A phenylalanine on one of its helices is the most distinctive residue of the binding site on this target, an HPr domain-containing protein from Eubacteriales. Around it lie aliphatic side chains, a short loop and a helical stretch bearing charged residues. The binder is a nanobody, numbered sequentially along its chain rather than by an antibody scheme. All structures and binding outcomes here are predictions, with no experimental measurement behind them.

Target sequence: MESTNIRVKLNSVEQVRQFVETMRKYDGDVDVYSSNRNYLVDGKSILGVFSLGLDQELTVKFYNGATESFINTLQPFMLAA

Starting nanobody: EVQLQASGGGLVQAGGSLRLSCAASRSISSFLILGWYRQAPGKQRELVASILSNGYIYYPDSVKGRFAISRDNAENTVYLQMNSLKPEDTAVYYCNTIDEYLDSFWGQGTQVTVSS

Folding the sequences together gives this model.
């Protein structure tokens, strides 16, 4: 299966908390990183995700892909066009 | 159940300092994130400092270099040292914790007023 990448932005600690809760429902490995950092954090770790920083453009990598329905649950966090 | 109480606010001249305290009703060593927030009249509540259980500390640019968060696990207390205070720092300050289950707990606020 191919990996799936999406871009998100988390503007508050509450958004970080809700994002991590949502990531914990994903059946598989998920990593998060920003362009400002040369490392990945576990998307299911609130400490990891928060350490990337608020108001940063983040890439979420789903290693086994993600269904359209799961991606749709992430709309509140996704970057607006 | 966790009770949090922020204290140490007051009226201070611009350029002055205050130290806020947040006392917890249980051990703070079990919380993943400890944070200070503020809310000015007509504004949304905003984060001003956080300290994570792994030692990571975050400040927004508006307070970076002026505010310092610390904790004392033996006293179950989180501190916010505020230096070089400006009138725009005027707000009610709150402390918040997030536990290992991602449950969020808020304390009562303390008023900080910075006169020009």
């Amino acid at each position: 299966m191919e990996s799936t990448n999406i871009r998100v932005k988390l503007n508050s600690v509450e958004q970080v908390r809700q994002f991590v809760e949502t990531m914990r429902k994903y059946d598989g490995d998920v990593d998060v990183y920003s362009s400002n950092r040369n490392y990945l954090v576990d998307g299911k770790s609130i400490l990891g995700v928060f350490s990337l920083g608020l108001d940063q453009e983040l890439t979420v990598k789903f290693y086994n892909g993600a269904t359209e329905s799961f991606i749709n649950t992430l709309q509140p966090f996704m970057l607006a066009a | 159940e966790v009770q949090l109480q922020a204290s140490g606010g007051g009226l201070v001249q611009a350029g002055g300092s205050l130290r806020l305290s947040c006392a917890a009703s249980r051990s703070i060593s079990s919380f993943l994130i400890l944070g200070w927030y503020r809310q000015a009249p007509g504004k949304q509540r905003e984060l001003v400092a956080s300290i994570l259980s792994n030692g990571y500390i975050y400040y927004p640019d508006s307070v970076k270099g002026r505010f310092a968060i610390s904790r004392d696990n033996a006293e179950n207390t989180v501190y916010l040292q505020m230096n070089s205070l400006k009138p725009e720092d005027t707000a009610v300050y709150y402390c918040n914790t997030i536990d290992e289950y991602l449950d969020s707990f808020w304390g009562q606020g303390t008023q900080v007023t910075v006169s020009s």

At the start, the binder's CDR1 and CDR2 meet target I46, L47 and F50, while CDR3 reaches I46 and the stretch from R17 to R24. Each mutant is made from the current lead and compared with it, beginning with this starting design. Changes always refer to the binder.

## Mutant 1: Y56R

Q: Binder Y56, in CDR2, grazes target F50. Can Y56R be regarded as beneficial for predicted binding?

A: No, it is predicted to be detrimental, and the lead stays. The mutant cannot be placed reliably. A flexible, charged arginine may suit this edge of the site less than a ring does.

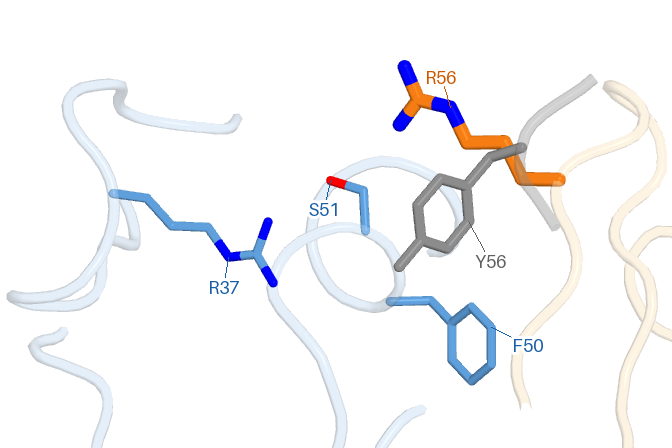
Y56R is shown near target R37, F50 and S51, with the old side chain gray, the new one orange and target residues blue. Dashes in these pictures mark polar contacts in a single prediction; the discussion ignores those that don't recur across predictions.

## Mutant 2: I57K and D103R

Q: Neither binder I57 (CDR2) nor D103 (CDR3) keeps a steady hold on the target. What is the expected effect of I57K with D103R?

A: Binding is expected to stay about the same, and neither change is kept. The new side chains also lack lasting contacts, which probably explains why the added positive charge matters little.

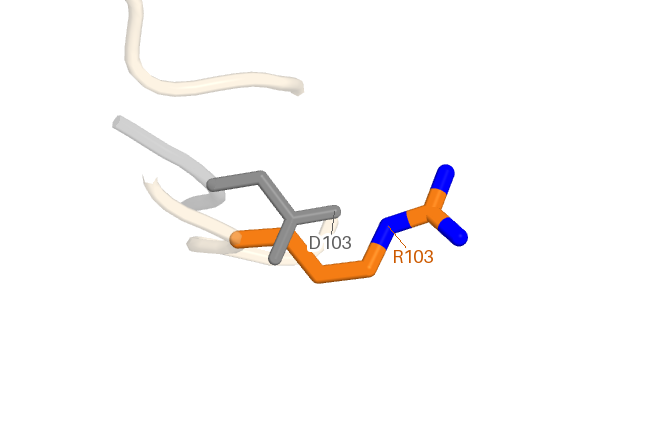
D103R is shown, with no target residue near enough to draw.

## Mutant 3: L52I

Q: Binder L52, in CDR2, rests against target L47 and F50. Which way does predicted binding move with L52I?

A: Downward, so leucine stays. No dependable binding arrangement emerges. Isoleucine is just as hydrophobic but branches nearer the backbone, a shape that may fit poorly in these surroundings.

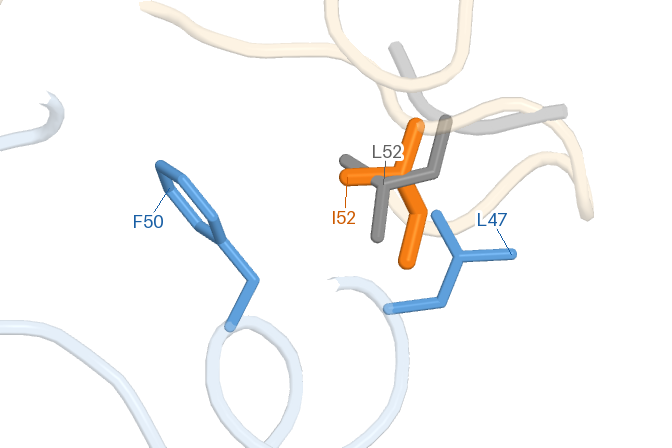
L52I is shown beside target L47 and F50.

## Mutant 4: L102H

Q: Binder L102, in CDR3, lies against target V20, E21, R24 and I46, and has a backbone hydrogen bond to R17. Is predicted binding worse or better with L102H?

A: Worse, and the change is dropped. The mutant's position is uncertain. Polar histidine probably cannot replace leucine against valine, isoleucine and the carbon stems of the charged residues.

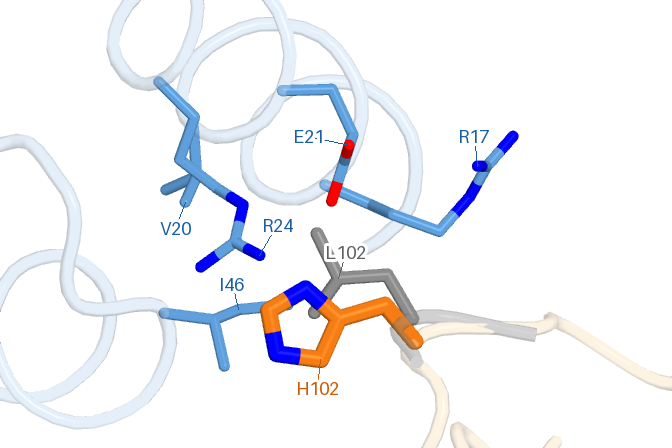
L102H is shown among target R17, V20, E21, R24 and I46.

## Mutant 5: S53D

Q: Binder S53, in CDR2, only brushes target L47. Is S53D predicted to be beneficial?

A: No, it is detrimental in the model, and serine stays. No trustworthy complex results. The added bulk or charge may sit badly here, though so faint a contact explains little.

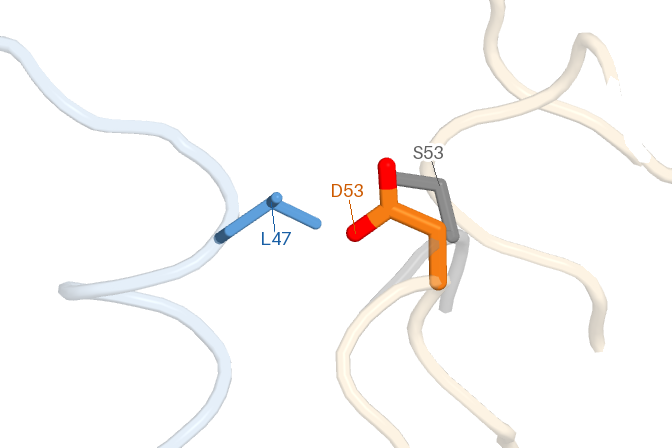
S53D is shown next to target L47.

## Mutant 6: S53F and N54V

Q: Binder S53 and its CDR2 neighbor N54 both lightly touch target L47. In brief, what should we expect from S53F with N54V?

A: They are expected to diminish binding, so both are discarded. The pose is unresolved. Larger or more hydrophobic residues may disturb this turn, but neither change can be blamed alone.

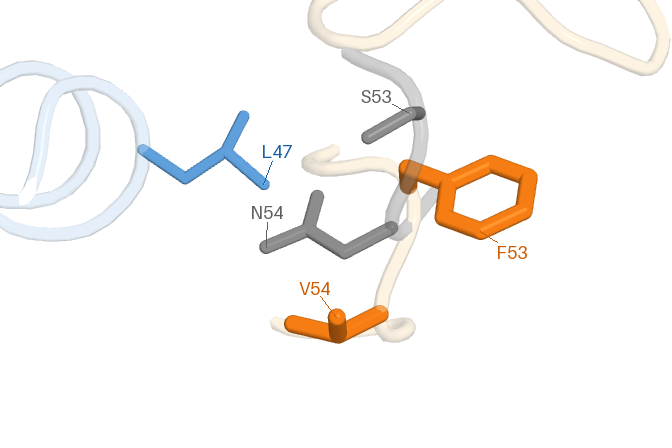
S53F and N54V are shown near target L47.

## Mutant 7: L32D

Q: Binder L32, in CDR1, sits against target I46. In which direction does L32D shift predicted binding?

A: Sharply upward, and this mutant becomes the current lead. D32 touches target I46 and L47, while binder Y58 gains contact with target L54. These contacts do not explain why a charge is favored beside hydrophobic residues; the shorter side chain may let the binder settle differently.

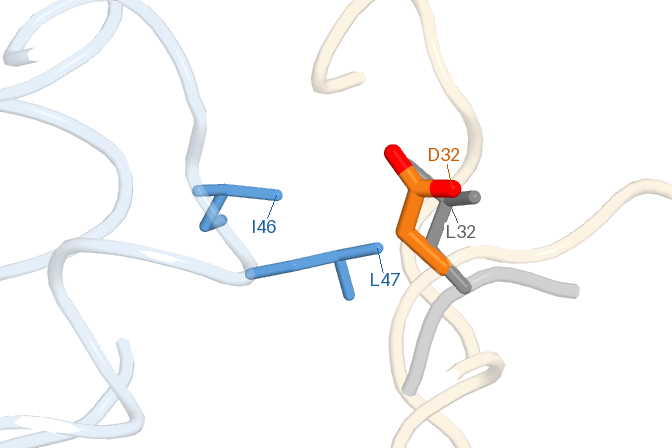
L32D is shown beside target I46 and L47.

## Mutant 8: L52V

Q: With D32 in place, binder L52 still leans on target L47 and F50. Is modelled binding worse or better with L52V?

A: Much worse, and the lead is unchanged. The mutant finds no convincing placement. With its present neighbors, the shorter valine may leave too little packing around target F50.

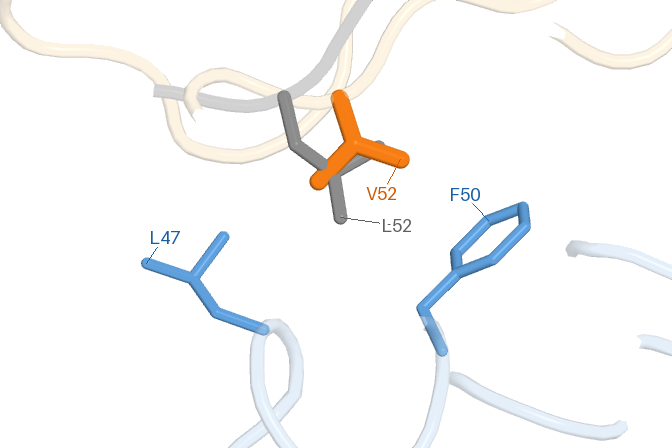
L52V is shown with target L47 and F50.

## Mutant 9: D32E and Y56I

Q: Binder D32 contacts target I46 and L47, and binder Y56 now rests on target S51. Do D32E and Y56I together benefit predicted binding?

A: No, they are predicted to be strongly detrimental, and neither is kept. E32 retains the same partners, but I56 scarcely reaches target S51. Losing the ring is a plausible cause, although the longer acid could also contribute.

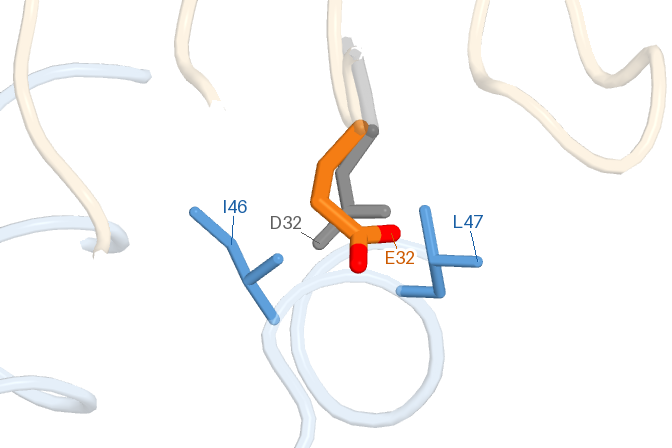
D32E is shown beside target I46 and L47.

## Mutant 10: S50W

Q: Binder S50, in CDR2, lies against target F50. What effect is S50W expected to have?

A: It is expected to diminish binding greatly, so serine stays. Yet W50 reaches target V13, F50 and L54, and binder Y37, L52 and I98 gain contacts with target V13, S51 and F50, respectively. The extra contacts do not account for the loss; perhaps the double ring is too bulky to seat well.

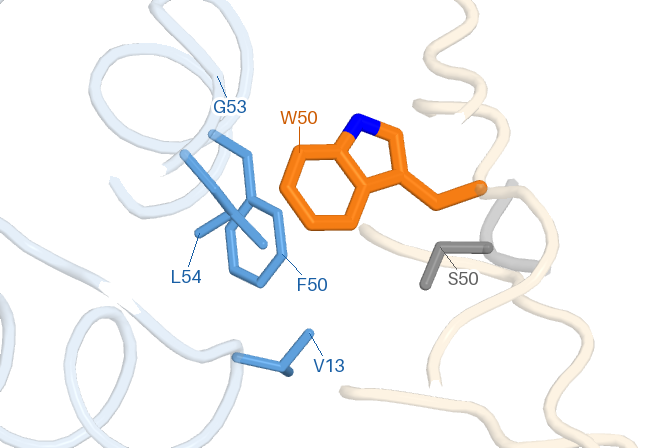
S50W is shown among target V13, F50, G53 and L54.

## Mutant 11: S50D

Q: Binder S50 remains against target F50. Which direction does predicted binding take with S50D?

A: Steeply downward, and the change is dropped. No reliable pose appears. Burying a carboxylate against a phenyl ring would strip away its water without offering a polar partner, a likely cost here.

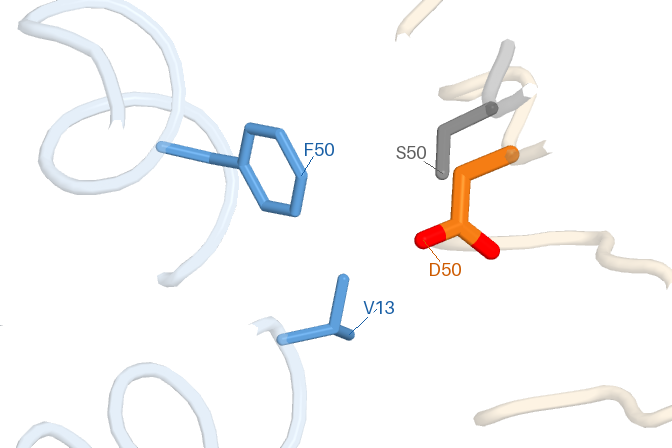
S50D is shown near target V13 and F50.

## Mutant 12: S50Y

Q: Again binder S50 is the residue facing target F50. Is predicted binding worse or better with S50Y?

A: Better, and S50Y joins L32D in the current lead. Y50 nestles against target V13, F50 and L54 and hydrogen-bonds to the backbone of F50. Binder L52 also gains target S51, and binder Y58 gains target G53. Tyrosine seems to cover the same patch as tryptophan with less bulk, while adding a polar anchor.

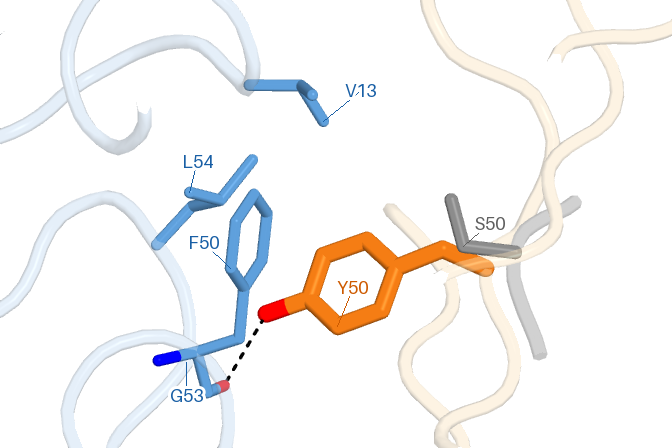
S50Y is shown among target V13, F50, G53 and L54.

## Mutant 13: L52V and Y56F

Q: Binder L52 now touches target L47, F50 and S51, and binder Y56 touches S51. Can L52V with Y56F be regarded as beneficial in the model?

A: Yes, the pair is predicted to be beneficial, and both enter the current lead. V52 keeps target L47 and F50, while F56 covers S51 and G53. Binder N54 and Y58 gain hydrogen bonds to target S51 and D55, respectively, and binder I98 meets target I46.

Valine fared badly earlier, so its setting appears to matter: Y50 or F56 may supply packing it lacked. The credit cannot be divided between the two changes.

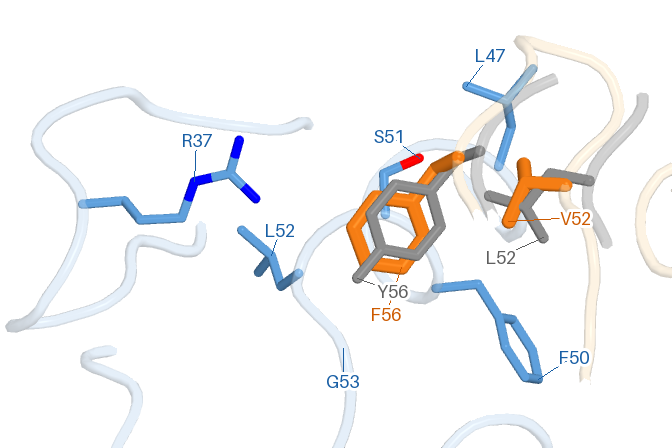
L52V and Y56F are shown with target R37, L47, F50, S51, L52 and G53.

## Mutant 14: S53V and F56H

Q: Binder S53 skims target L47, and binder F56 covers target S51 and G53. Briefly, what is expected of S53V with F56H?

A: They are expected to diminish binding greatly, and the lead stands. V53 presses on target L47, and H56 touches target S51 and hydrogen-bonds to its backbone, but contact with G53 disappears. That loss, or crowding by valine, may outweigh the new bond.

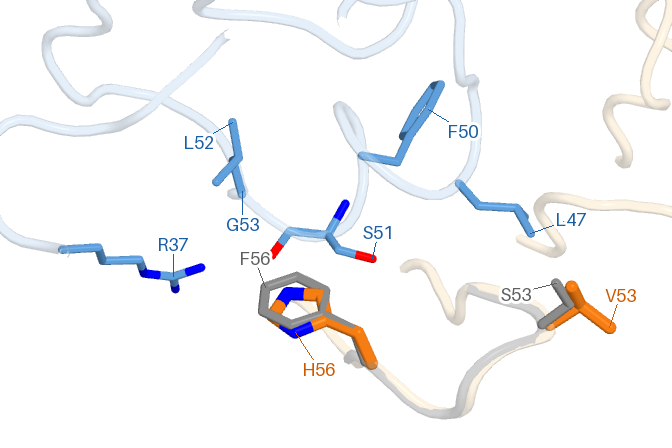
S53V and F56H are shown with target R37, L47, F50, S51, L52 and G53.

## Mutant 15: N54P

Q: Binder N54 lies against target L47 and hydrogen-bonds to target S51. Does predicted binding move up or down with N54P?

A: Down, so asparagine stays. P54 has no lasting target contact. Binder F31 and I33 pick up target L47, but binder D32 loses target I46 and binder Y58 loses its bond to target D55. Proline cannot donate a hydrogen bond and probably reshapes the loop.

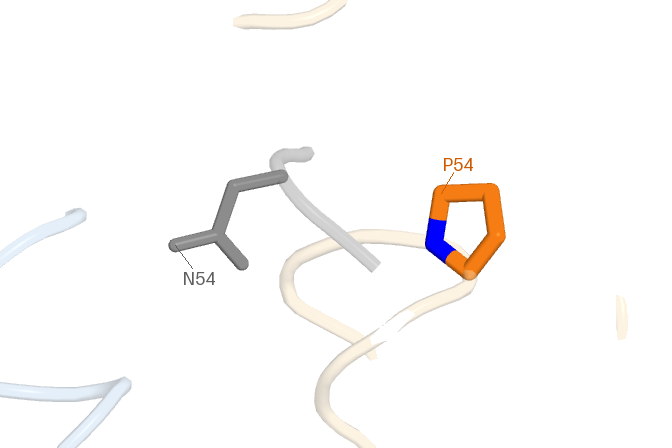
N54P is shown with the old binder laid onto the new pose and no target residue near enough to draw.

## Mutant 16: V52D

Q: Binder V52 sits against target L47 and F50. Is binding predicted to be worse or better with V52D?

A: Far worse, and valine stays. The complex cannot be modelled with confidence. Aspartate is similar in size, so the likely problem is a charge buried between hydrophobic side chains.

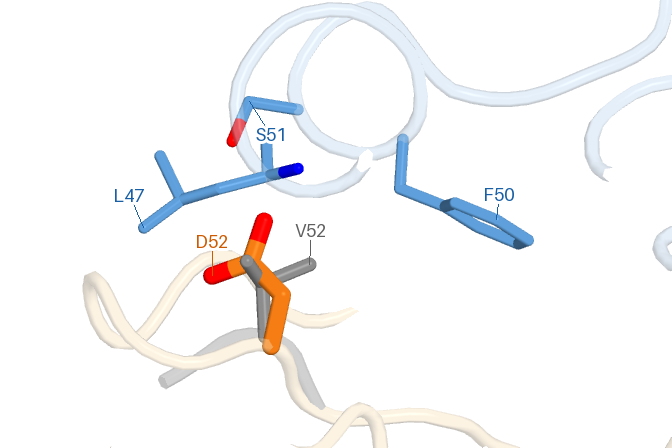
V52D is laid onto the earlier design's pose, near target L47, F50 and S51.

## Mutant 17: Y50N

Q: Binder Y50 contacts target V13, F50 and L54 and hydrogen-bonds to the F50 backbone. Would Y50N benefit predicted binding?

A: No, it is predicted to be highly detrimental, and tyrosine stays. The binder's placement becomes uncertain. Asparagine can form hydrogen bonds, but probably lacks the reach and nonpolar surface this patch needs.

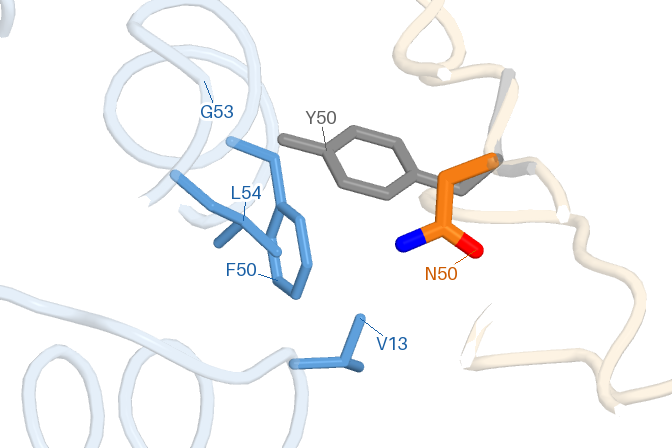
Y50N is laid onto the earlier design's pose, near target V13, F50, G53 and L54.

## Mutant 18: V52W

Q: Binder V52 still rests on target L47 and F50. What is the expected effect of V52W?

A: It is expected to weaken binding severely, so it is discarded. No credible pose is found. Tryptophan is hydrophobic, but probably too large for this space.

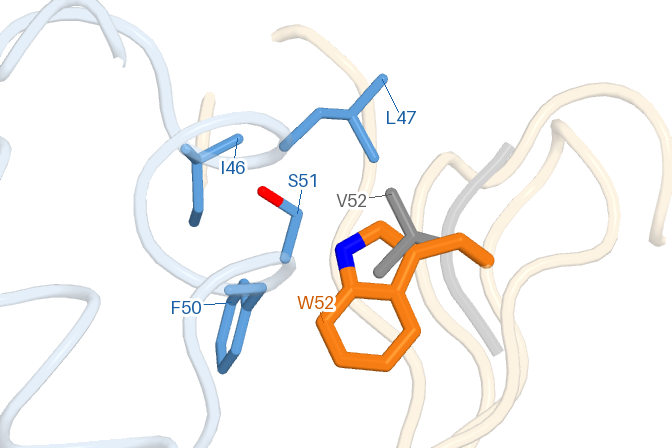
V52W is shown near target I46, L47, F50 and S51.

## Mutant 19: F56H

Q: Binder F56 lies across target S51 and G53. Which way does predicted binding go with F56H alone?

A: Downward, and phenylalanine stays. H56 keeps target S51 but loses G53, suggesting that the smaller, more polar ring covers this surface less well. The decline is milder than in mutant 14, so S53V probably added harm there.

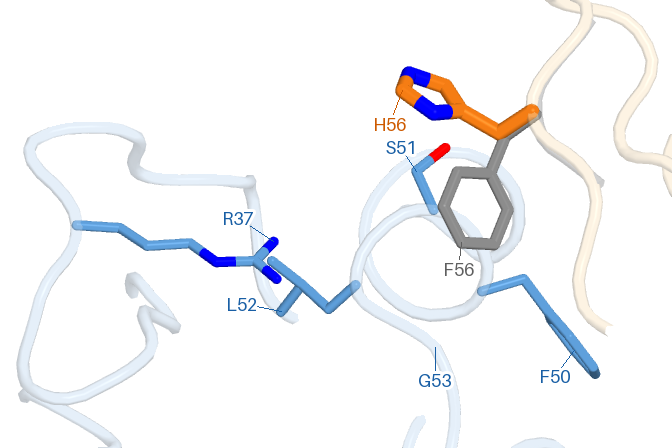
F56H is shown with target R37, F50, S51, L52 and G53.

## What the predictions favor

The best design is mutant 13, carrying L32D, S50Y, L52V and Y56F. Its predicted binding is far better than that of the start, and its modelled interface is moderately confident.

Final nanobody: EVQLQASGGGLVQAGGSLRLSCAASRSISSFDILGWYRQAPGKQRELVAYIVSNGFIYYPDSVKGRFAISRDNAENTVYLQMNSLKPEDTAVYYCNTIDEYLDSFWGQGTQVTVSS

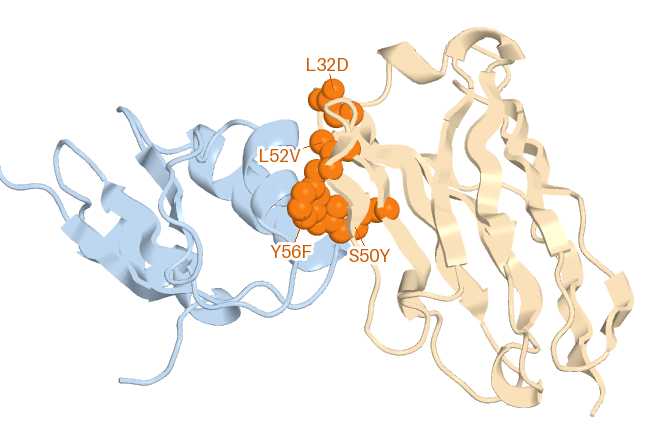
The final complex is shown with the target pale blue, the binder pale orange and the side chains that differ from the start as orange spheres.

The predictions favor close hydrophobic packing around target F50, edged with hydrogen bonds. Binder position 50 prefers tyrosine, which spans target V13, F50 and L54 and bonds to the backbone. Position 52 needs a modest aliphatic side chain against target L47 and F50, with valine favored only alongside Y50 and F56. Position 56 suits a six-membered aromatic ring over target S51.

At the rim, the models favor aspartate over leucine at binder position 32, serine at 53, and asparagine at 54 for its bond to target S51. In CDR3, they favor keeping L102 against target I46 and the R17 to R24 helix. Binder I33, Y37, L47, Y58, I98 and E100 also contact the target, but were never varied.

The changes to avoid, by these predictions, are aspartate or tryptophan at binder positions 50 and 52, asparagine at 50, proline at 54, arginine or histidine at 56, and histidine at 102.